Interviewer: A tryptophan sits among the leucines and isoleucines of a hydrophobic surface on our target, a protein glutaminase domain-containing protein from Bacteroidota. The design facing it is a helical minibinder of 75 residues.

The target sequence is: MFFWNDIHNCEDRAEAISILLTHWQIPHFKAWVFSGYFLNRNMGSLKNKWNYHVAIMLPTLVGTVPSAMVLDPTHSDTLETIEHWANAVTLDAQSHHLVKQGHVYIFPVGPIRNENWHHRNRQNYKWTMQGLAGINGVSTKGKAAVTFNKFKIARTIKAFQLLQRSKPFSF

The starting binder is: MSFEDRVSEVLRKYDRGPTTASEYLRLWSEVLSVVREELRSSSSSSSSSRAEAAMGLIRFMYRELPRMLAILSKD

This is the structural model for those sequences.
């Protein structure tokens, strides 16, 4: 079974899925887990040297109790509580995790506070598609690579829009 | 039969996996049809079927979305 690169682009993976789920009106959230180093330069790491990791959460029932559970196929093929999922990814004694609404791409946390994150959010579709196109990656060095990257992004957007138009839930 | 089993049946139609845009769009349409049918039938049954359909769709996208986008973006 082939999965996306589980080292990079987790937020773009989650955003692409969330765009489709949102378009199809499937309720969902996003689970985030962070290394202590990412948050405030403290000691602390996640597996695979990740600074952070993101997965989709689905509303479901635990017994008869409504809940939101993490589905992360790069980690497990079962639903997990955010606590169990975050602890399994965290190499230190304490995990740093939170839940965001599904529509949130990125937000001001750790070093992202110092980036132009508002601009990146406004262009979430472009940045997400660049991340997905980069998974099948070509060097971004040189003028030809820069031009090819813009073309690849535009074609990926058009391809994604074809998938987005195919609704599994029509009311 | 589980959603995963039904998706696996759809994937078995492609001996080496989809290689053209038309093949991938057909696969995508078939997977969405399985999802739609599962969600329709689960409205009268347990909520576990609905969650399973959503899980299967997410798992499929984790497996196939990058390659599918790469092939669709070439055509």
């Amino acid at each position: 079974m082939f999965f996306w690169n589980d080292i990079h682009n987790c937020e773009d993976r989650a955003e692409a899925i969330s765009i489709l789920l949102t378009h199809w009106q499937i309720p969902h959230f996003k689970a985030w887990v962070f290394s202590g180093y990412f948050l405030n330069r403290n000691m602390g790491s996640l597996k695979n040297k990740w600074n952070y990791h993101v997965a989709i959460m689905l509303p479901t029932l635990v017994g008869t109790v409504p809940s939101a559970m993490v589905l992360d196929p790069t980690h497990s093929d079962t639903l997990e509580t955010i606590e169990h999922w975050a602890n399994a990814v965290t190499l230190d004694a304490q995990s740093h995790h939170l839940v965001k609404q599904g529509h949130v791409y990125i937000f001001p946390v750790g070093p992202i506070r110092n980036e132009n994150w508002h601009h990146r959010n406004r262009q979430n579709y472009k940045w997400t598609m660049q991340g997905l196109a980069g998974i099948n990656g070509v060097s971004t060095k040189g003028k030809a690579a820069v031009t090819f990257n813009k073309f690849k992004i535009a074609r990926t957007i058009k391809a994604f829009q074809l998938l987005q138009r195919s609704k599994p839930f029509s009311f | 039969m589980s959603f995963e089993d039904r998706v696996s049946e759809v994937l078995r139609k492609y001996d080496r996996g989809p290689t053209t845009a038309s093949e991938y769009l057909r696969l995508w349409s078939e997977v969405l049809s399985v999802v739609r049918e599962e969600l329709r039938s689960s409205s009268s049954s347990s909520s576990s079927s609905r969650a399973e359909a959503a899980m299967g769709l997410i798992r499929f996208m984790y497996r196939e979305l990058p390659r599918m986008l790469a092939i669709l973006s070439k055509d």

How do the two meet?

Designer: Every structure and binding outcome here is computed rather than measured. That tryptophan is the target's W24, and it touches W28 and L32 on the binder's second helix and L57 on its third. The second helix also reaches the target's loop at P168 and F169, while the third runs across the site from target L58 to R155.

Interviewer: Tell me if the first trial, V35A/R36T, compromises binding.

Designer: Yes, predicted binding is badly compromised. In the starting binder, V35 and R36 both rest against target P168, and R36 hydrogen-bonds to its backbone. The variant has no reliable bound position. Shorter side chains may fail to reach that loop, though I can't separate the two mutations.

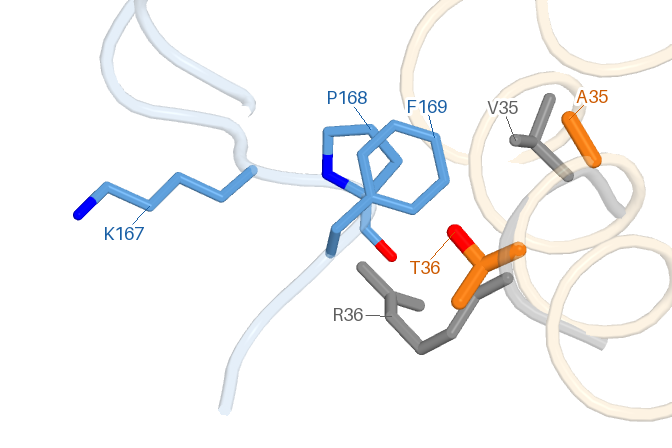
V35A/R36T laid onto the earlier pose, with old side chains in gray, new ones in orange, and target K167, P168 and F169 in blue. Each close-up shows one of several predicted models, with close polar atoms joined by dashes; the description keeps to bonds found in a majority of the models.

Interviewer: Say whether L32F raises binding.

Designer: It doesn't; it lowers predicted binding. Leucine lies against target W24 and S166, whereas phenylalanine keeps W24 and trades S166 for K167 and F169. Binder W28 exchanges its packing against target S166 for a hydrogen bond, and binder M61 gains contact with target W24. The larger ring may disturb the local fit, but these exchanges don't clearly explain the loss.

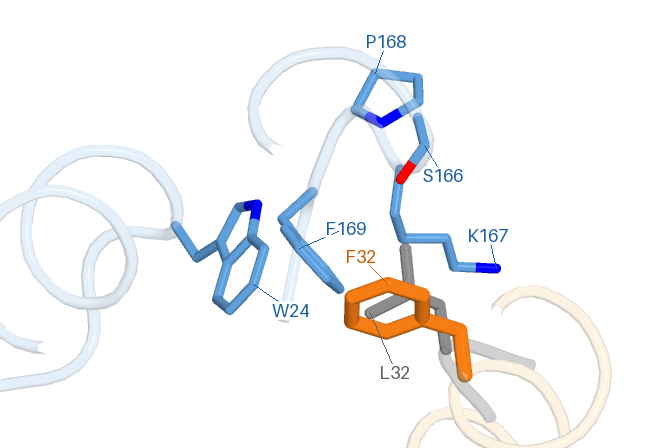
L32F with target W24, S166, K167, P168 and F169.

Interviewer: Is the L65R variant going to bind the target worse?

Designer: Yes, far worse in the prediction. L65, on the third helix, touches target W4, and with arginine there the binder cannot be placed with confidence. A likely reason is the cost of bringing a charge into a mostly nonpolar setting.

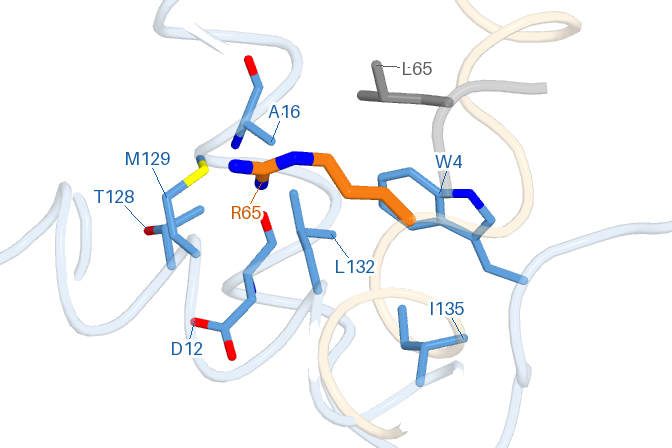
L65R laid onto the earlier pose, near target W4, D12, A16 and L132.

Interviewer: Predict the direction in which L57N shifts affinity for the target.

Designer: Downward; predicted affinity drops sharply. Binder L57 leans on target W24, and the variant yields no dependable complex. Asparagine is close to leucine in size, but its amide prefers water or hydrogen-bond partners, so it probably makes a poor cover for the tryptophan ring.

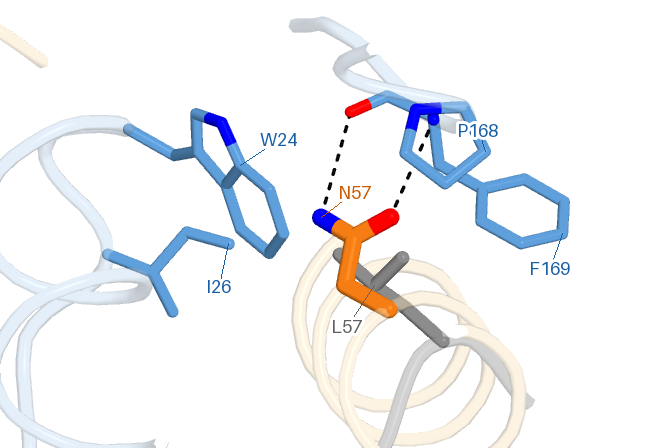
L57N with target W24, I26, P168 and F169.

Interviewer: Describe the binding consequence of L72A or two.

Designer: Steep decline, as modelled. Near the end of the third helix, L72 meets target A159 and L163. With alanine, no convincing binding arrangement emerges. Its single methyl group is presumably too short to cover that patch.

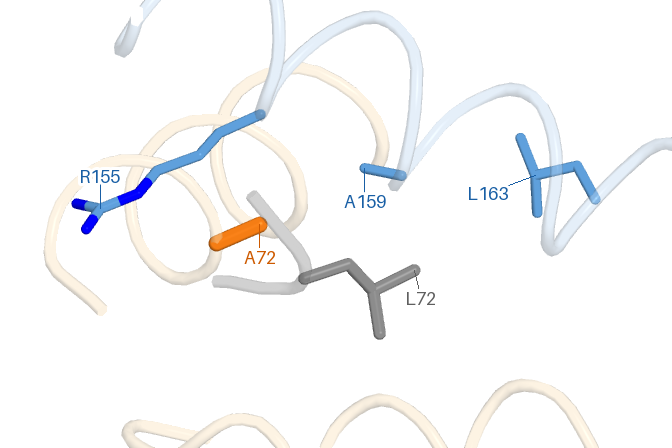
L72A with target R155, A159 and L163.

Interviewer: Tell me if V35L/S73A compromises binding.

Designer: No, predicted binding is intact, at about the same level. Leucine at 35 keeps target P168 and also reaches F169. Alanine at 73 stays against target R155, although the backbone hydrogen bond there disappears. The changes may offset each other or each matter little. The starting sequence remains the best design so far.

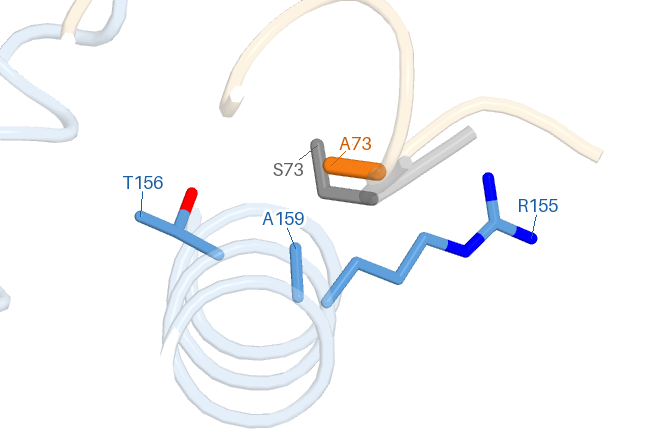
S73A, from V35L/S73A, with target R155, T156 and A159.

Interviewer: Say whether W28M/P66I raises binding.

Designer: It doesn't; it greatly lowers computed binding. Binder W28 spans target W24, L163 and S166 and hydrogen-bonds to the L163 backbone, while binder P66 touches target W4. The variant's placement is too uncertain to read contacts from. Methionine lacks tryptophan's broad ring and its hydrogen-bond donor, and replacing proline may reshape the third helix. Either could be responsible.

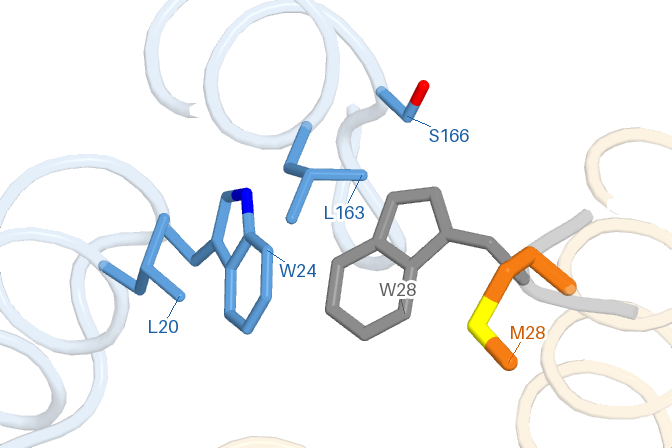
W28M laid onto the earlier pose, with target L20, W24, L163 and S166.

Interviewer: Is the L57V/I58R variant going to bind the target worse?

Designer: Yes, it is predicted to be far worse. Binder I58 sits in a hydrophobic pocket formed by target I17, L21, I56, L58 and L71, next to the contact between binder L57 and target W24. The variant finds no trustworthy fit. I suspect the arginine, since burying a charge is costly, but the shorter valine may contribute too.

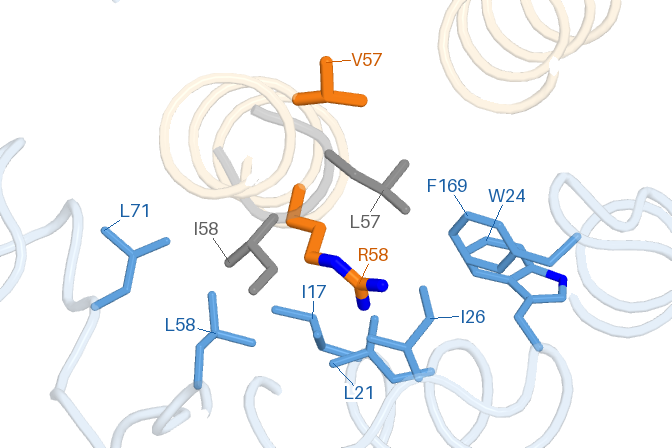
L57V/I58R laid onto the earlier pose, with target I17, L21, W24, L58 and L71.

Interviewer: Predict the direction in which R59Q shifts affinity.

Designer: Downward; affinity is expected to fall a long way. Binder R59, on the third helix, hydrogen-bonds to the backbone of target D77, whereas glutamine makes no consistent contact. The binder shifts, losing the bond from its W28 to target L163 and the contact from its A54 to target L58. That suggests arginine's long reach helps hold the whole binder in position.

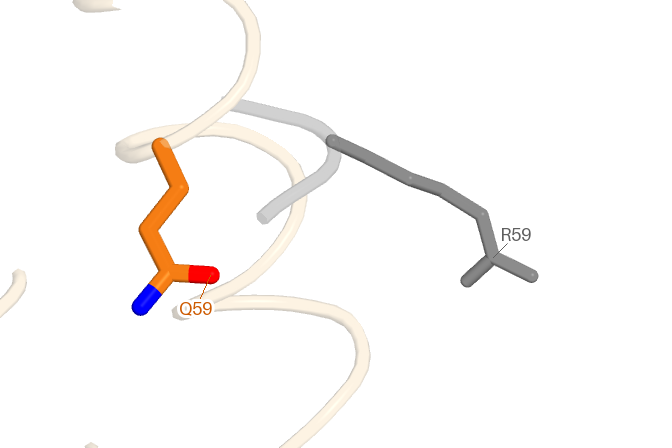
R59Q with the old binder laid onto the new pose, and no target residue close enough to be drawn.

Interviewer: Sum up the binding consequence of M61L.

Designer: Improvement, by prediction. On the third helix, leucine touches target I17 and L20 just as methionine does, while the hydrogen bond from binder W28 moves from the target's L163 backbone to S166. The contacts offer no clear cause, though a less flexible side chain may settle more readily on this nonpolar surface. The M61L variant becomes the best design so far.

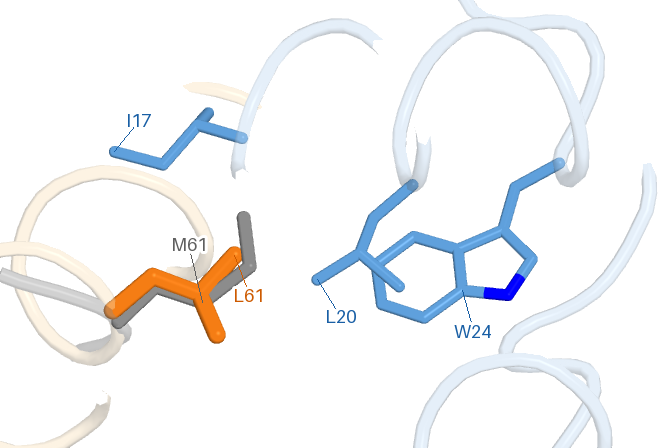
M61L with target I17, L20 and W24.

Interviewer: Tell me if adding Y62W compromises binding.

Designer: It doesn't; it strengthens predicted binding. Tyrosine, midway along the third helix, lies against target R13, I17, P73 and T74. Tryptophan keeps those and adds target D6, C10, A14 and H53. It hydrogen-bonds to the D6 backbone, and its own backbone bonds to R13. Elsewhere, binder A53, P66 and L69 pick up target F169, R13 and T156, respectively. The larger ring seems to fill this recess more completely, and Y62W is carried forward with M61L.

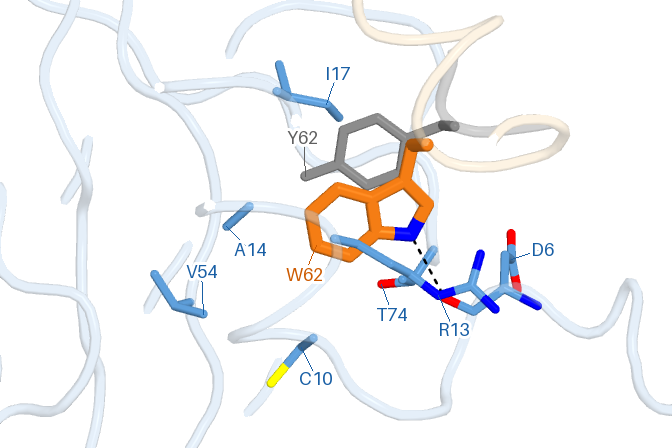
Y62W with target D6, C10, R13, A14, I17 and T74.

Interviewer: Say whether R36I/L65A raises binding.

Designer: It doesn't; modelled binding falls heavily. In the best design so far, R36 hydrogen-bonds to the backbone of target K167, and L65 only grazes target A16, L132, F160 and L163. The variant has no well-defined bound structure. Isoleucine's side chain cannot make that bond, and alanine removes nonpolar bulk. Both positions also feature in earlier losses, so I can't single out either.

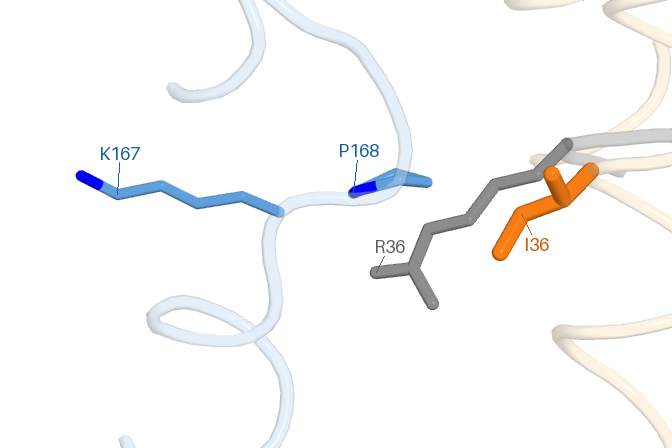
R36I laid onto the earlier pose, with target K167 and P168.

Interviewer: Is the L27V/A51L variant going to bind the target worse?

Designer: No, better, according to the prediction. Alanine at 51, early in the third helix, just brushes target L58, while leucine settles against both L58 and L79. Binder V35 also gains contact with target P168. Position 27, on the second helix, has no lasting target contact with either side chain. The added hydrophobic coverage at 51 is a plausible explanation, but the trial doesn't isolate it. Both mutations join the best design so far.

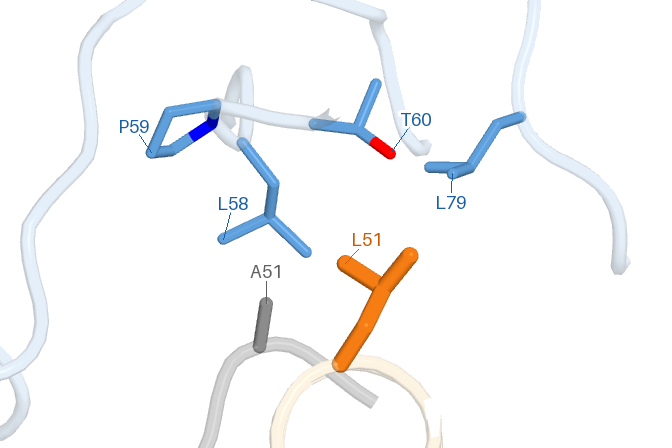
A51L with target L58, P59, T60 and L79.

Interviewer: Predict the direction in which R63H shifts affinity.

Designer: Neither direction; predicted affinity is about unchanged. Binder R63, on the third helix, forms a salt bridge with target D77. Histidine gives that up and rests on target P73, while binder L25 loses touch with target L162. The salt bridge may be worth little, or the new packing may compensate. R63 stays.

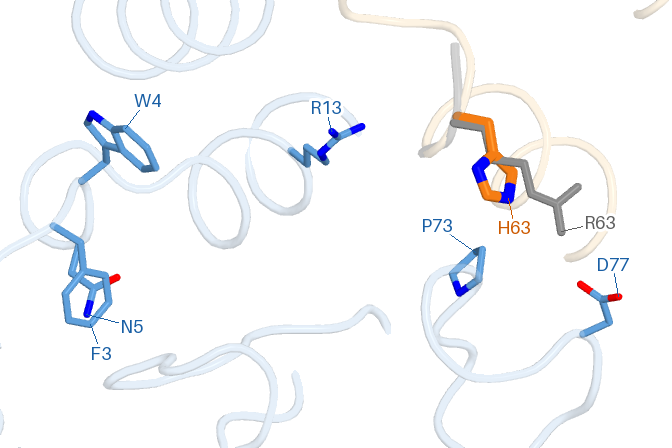
R63H with target W4, R13, P73 and D77.

Interviewer: Describe the binding consequence of E64F briefly.

Designer: A large predicted decline. Binder E64, also on the third helix, has no regular contact with the target, and the variant cannot be positioned reliably, so contacts don't explain this result. Swapping a charge for a bulky ring might disturb the binder itself.

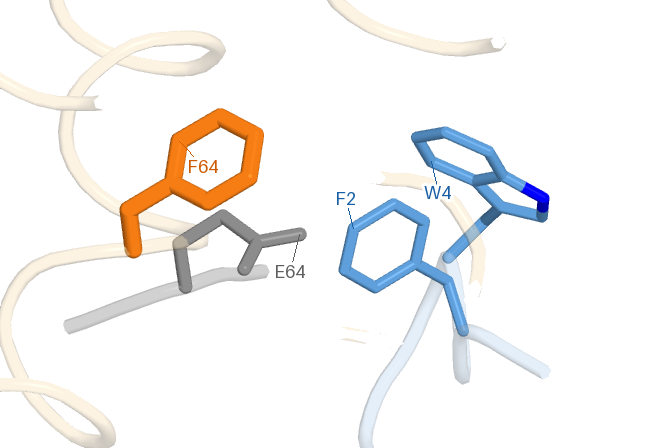
E64F laid onto the earlier pose, with target F2 and W4.

Interviewer: Tell me if S73A, this time by itself, compromises binding.

Designer: No, computed binding holds about level. Serine and alanine both sit against target R155, and here the alanine's backbone also hydrogen-bonds to it. The serine hydroxyl appears dispensable, but with no clear gain the mutation isn't kept.

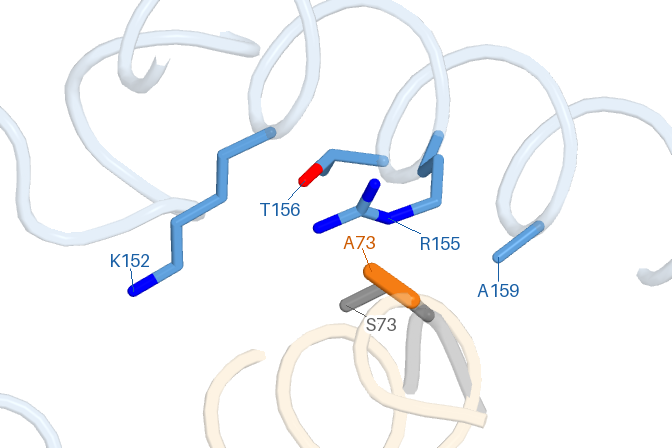
S73A with target K152, R155, T156 and A159.

Interviewer: Say whether M55I raises binding.

Designer: It doesn't; predicted binding is flat. At this third-helix position, isoleucine covers target L71 and L79 as methionine does, although binder L51 loses target L79 and binder W62 loses target C10. The patch seems to accept either hydrophobic side chain. M55 stays.

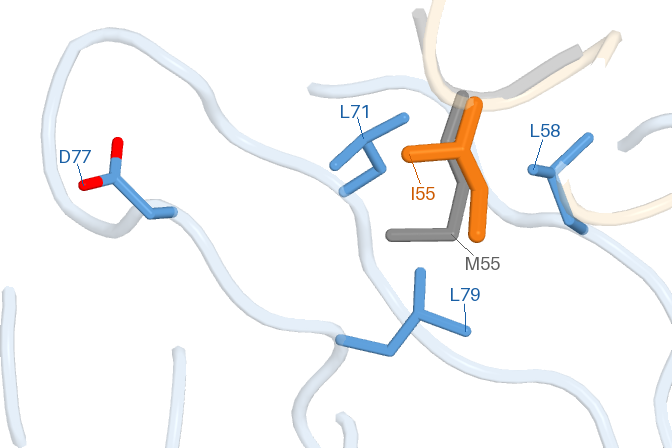
M55I with target L58, L71, D77 and L79.

Interviewer: Which design comes out best overall?

Designer: The one carrying L27V/A51L/M61L/Y62W. It is predicted to bind far better than the starting design, and its interface is modelled with confidence.

Its sequence is: MSFEDRVSEVLRKYDRGPTTASEYLRVWSEVLSVVREELRSSSSSSSSSRLEAAMGLIRFLWRELPRMLAILSKD

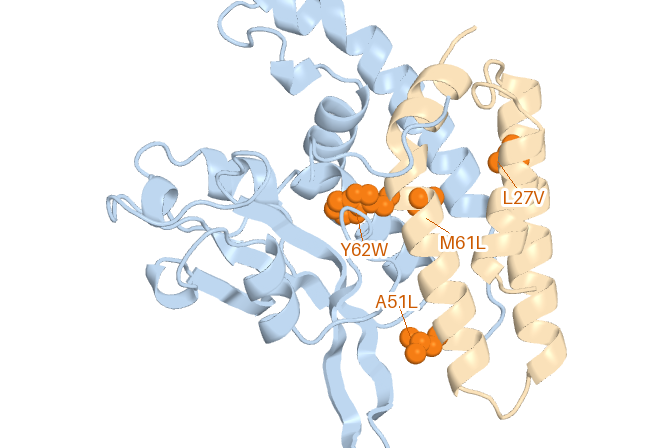
The final complex, with the target in pale blue, the binder in pale orange, and the side chains of L27V/A51L/M61L/Y62W as orange spheres.

Interviewer: So what does this target want from a binder?

Designer: The predictions favor a continuous hydrophobic face along two helices. On the third helix, they prefer tryptophan to tyrosine at 62, in the recess by target C10, R13 and I17, and leucine to methionine at 61, against target I17 and L20. They favor keeping leucine at 57 against target W24, at 72 where it starts out by target A159 and L163, and at 65. The polar contact with the clearest support runs from binder R59 to the backbone of target D77.

Other preferences rest on paired mutations and are less certain: leucine at 51 over target L58 and L79, isoleucine at 58 in the hydrophobic pocket, tryptophan at 28 beside target W24, and arginine at 36 near the target's P168 loop. Binder L69 covers the patch around target L132 and F160, but no trial varies it. There is some freedom elsewhere, since isoleucine at 55, histidine at 63 and alanine at 73 each leave predicted binding about level.

The predictions argue against putting polar or charged side chains on the hydrophobic face, trimming leucine at 72 to alanine, or replacing arginine at 59 with glutamine. Extra bulk appears to help only where it fits, as phenylalanine at either 32 or 64 lowers predicted binding.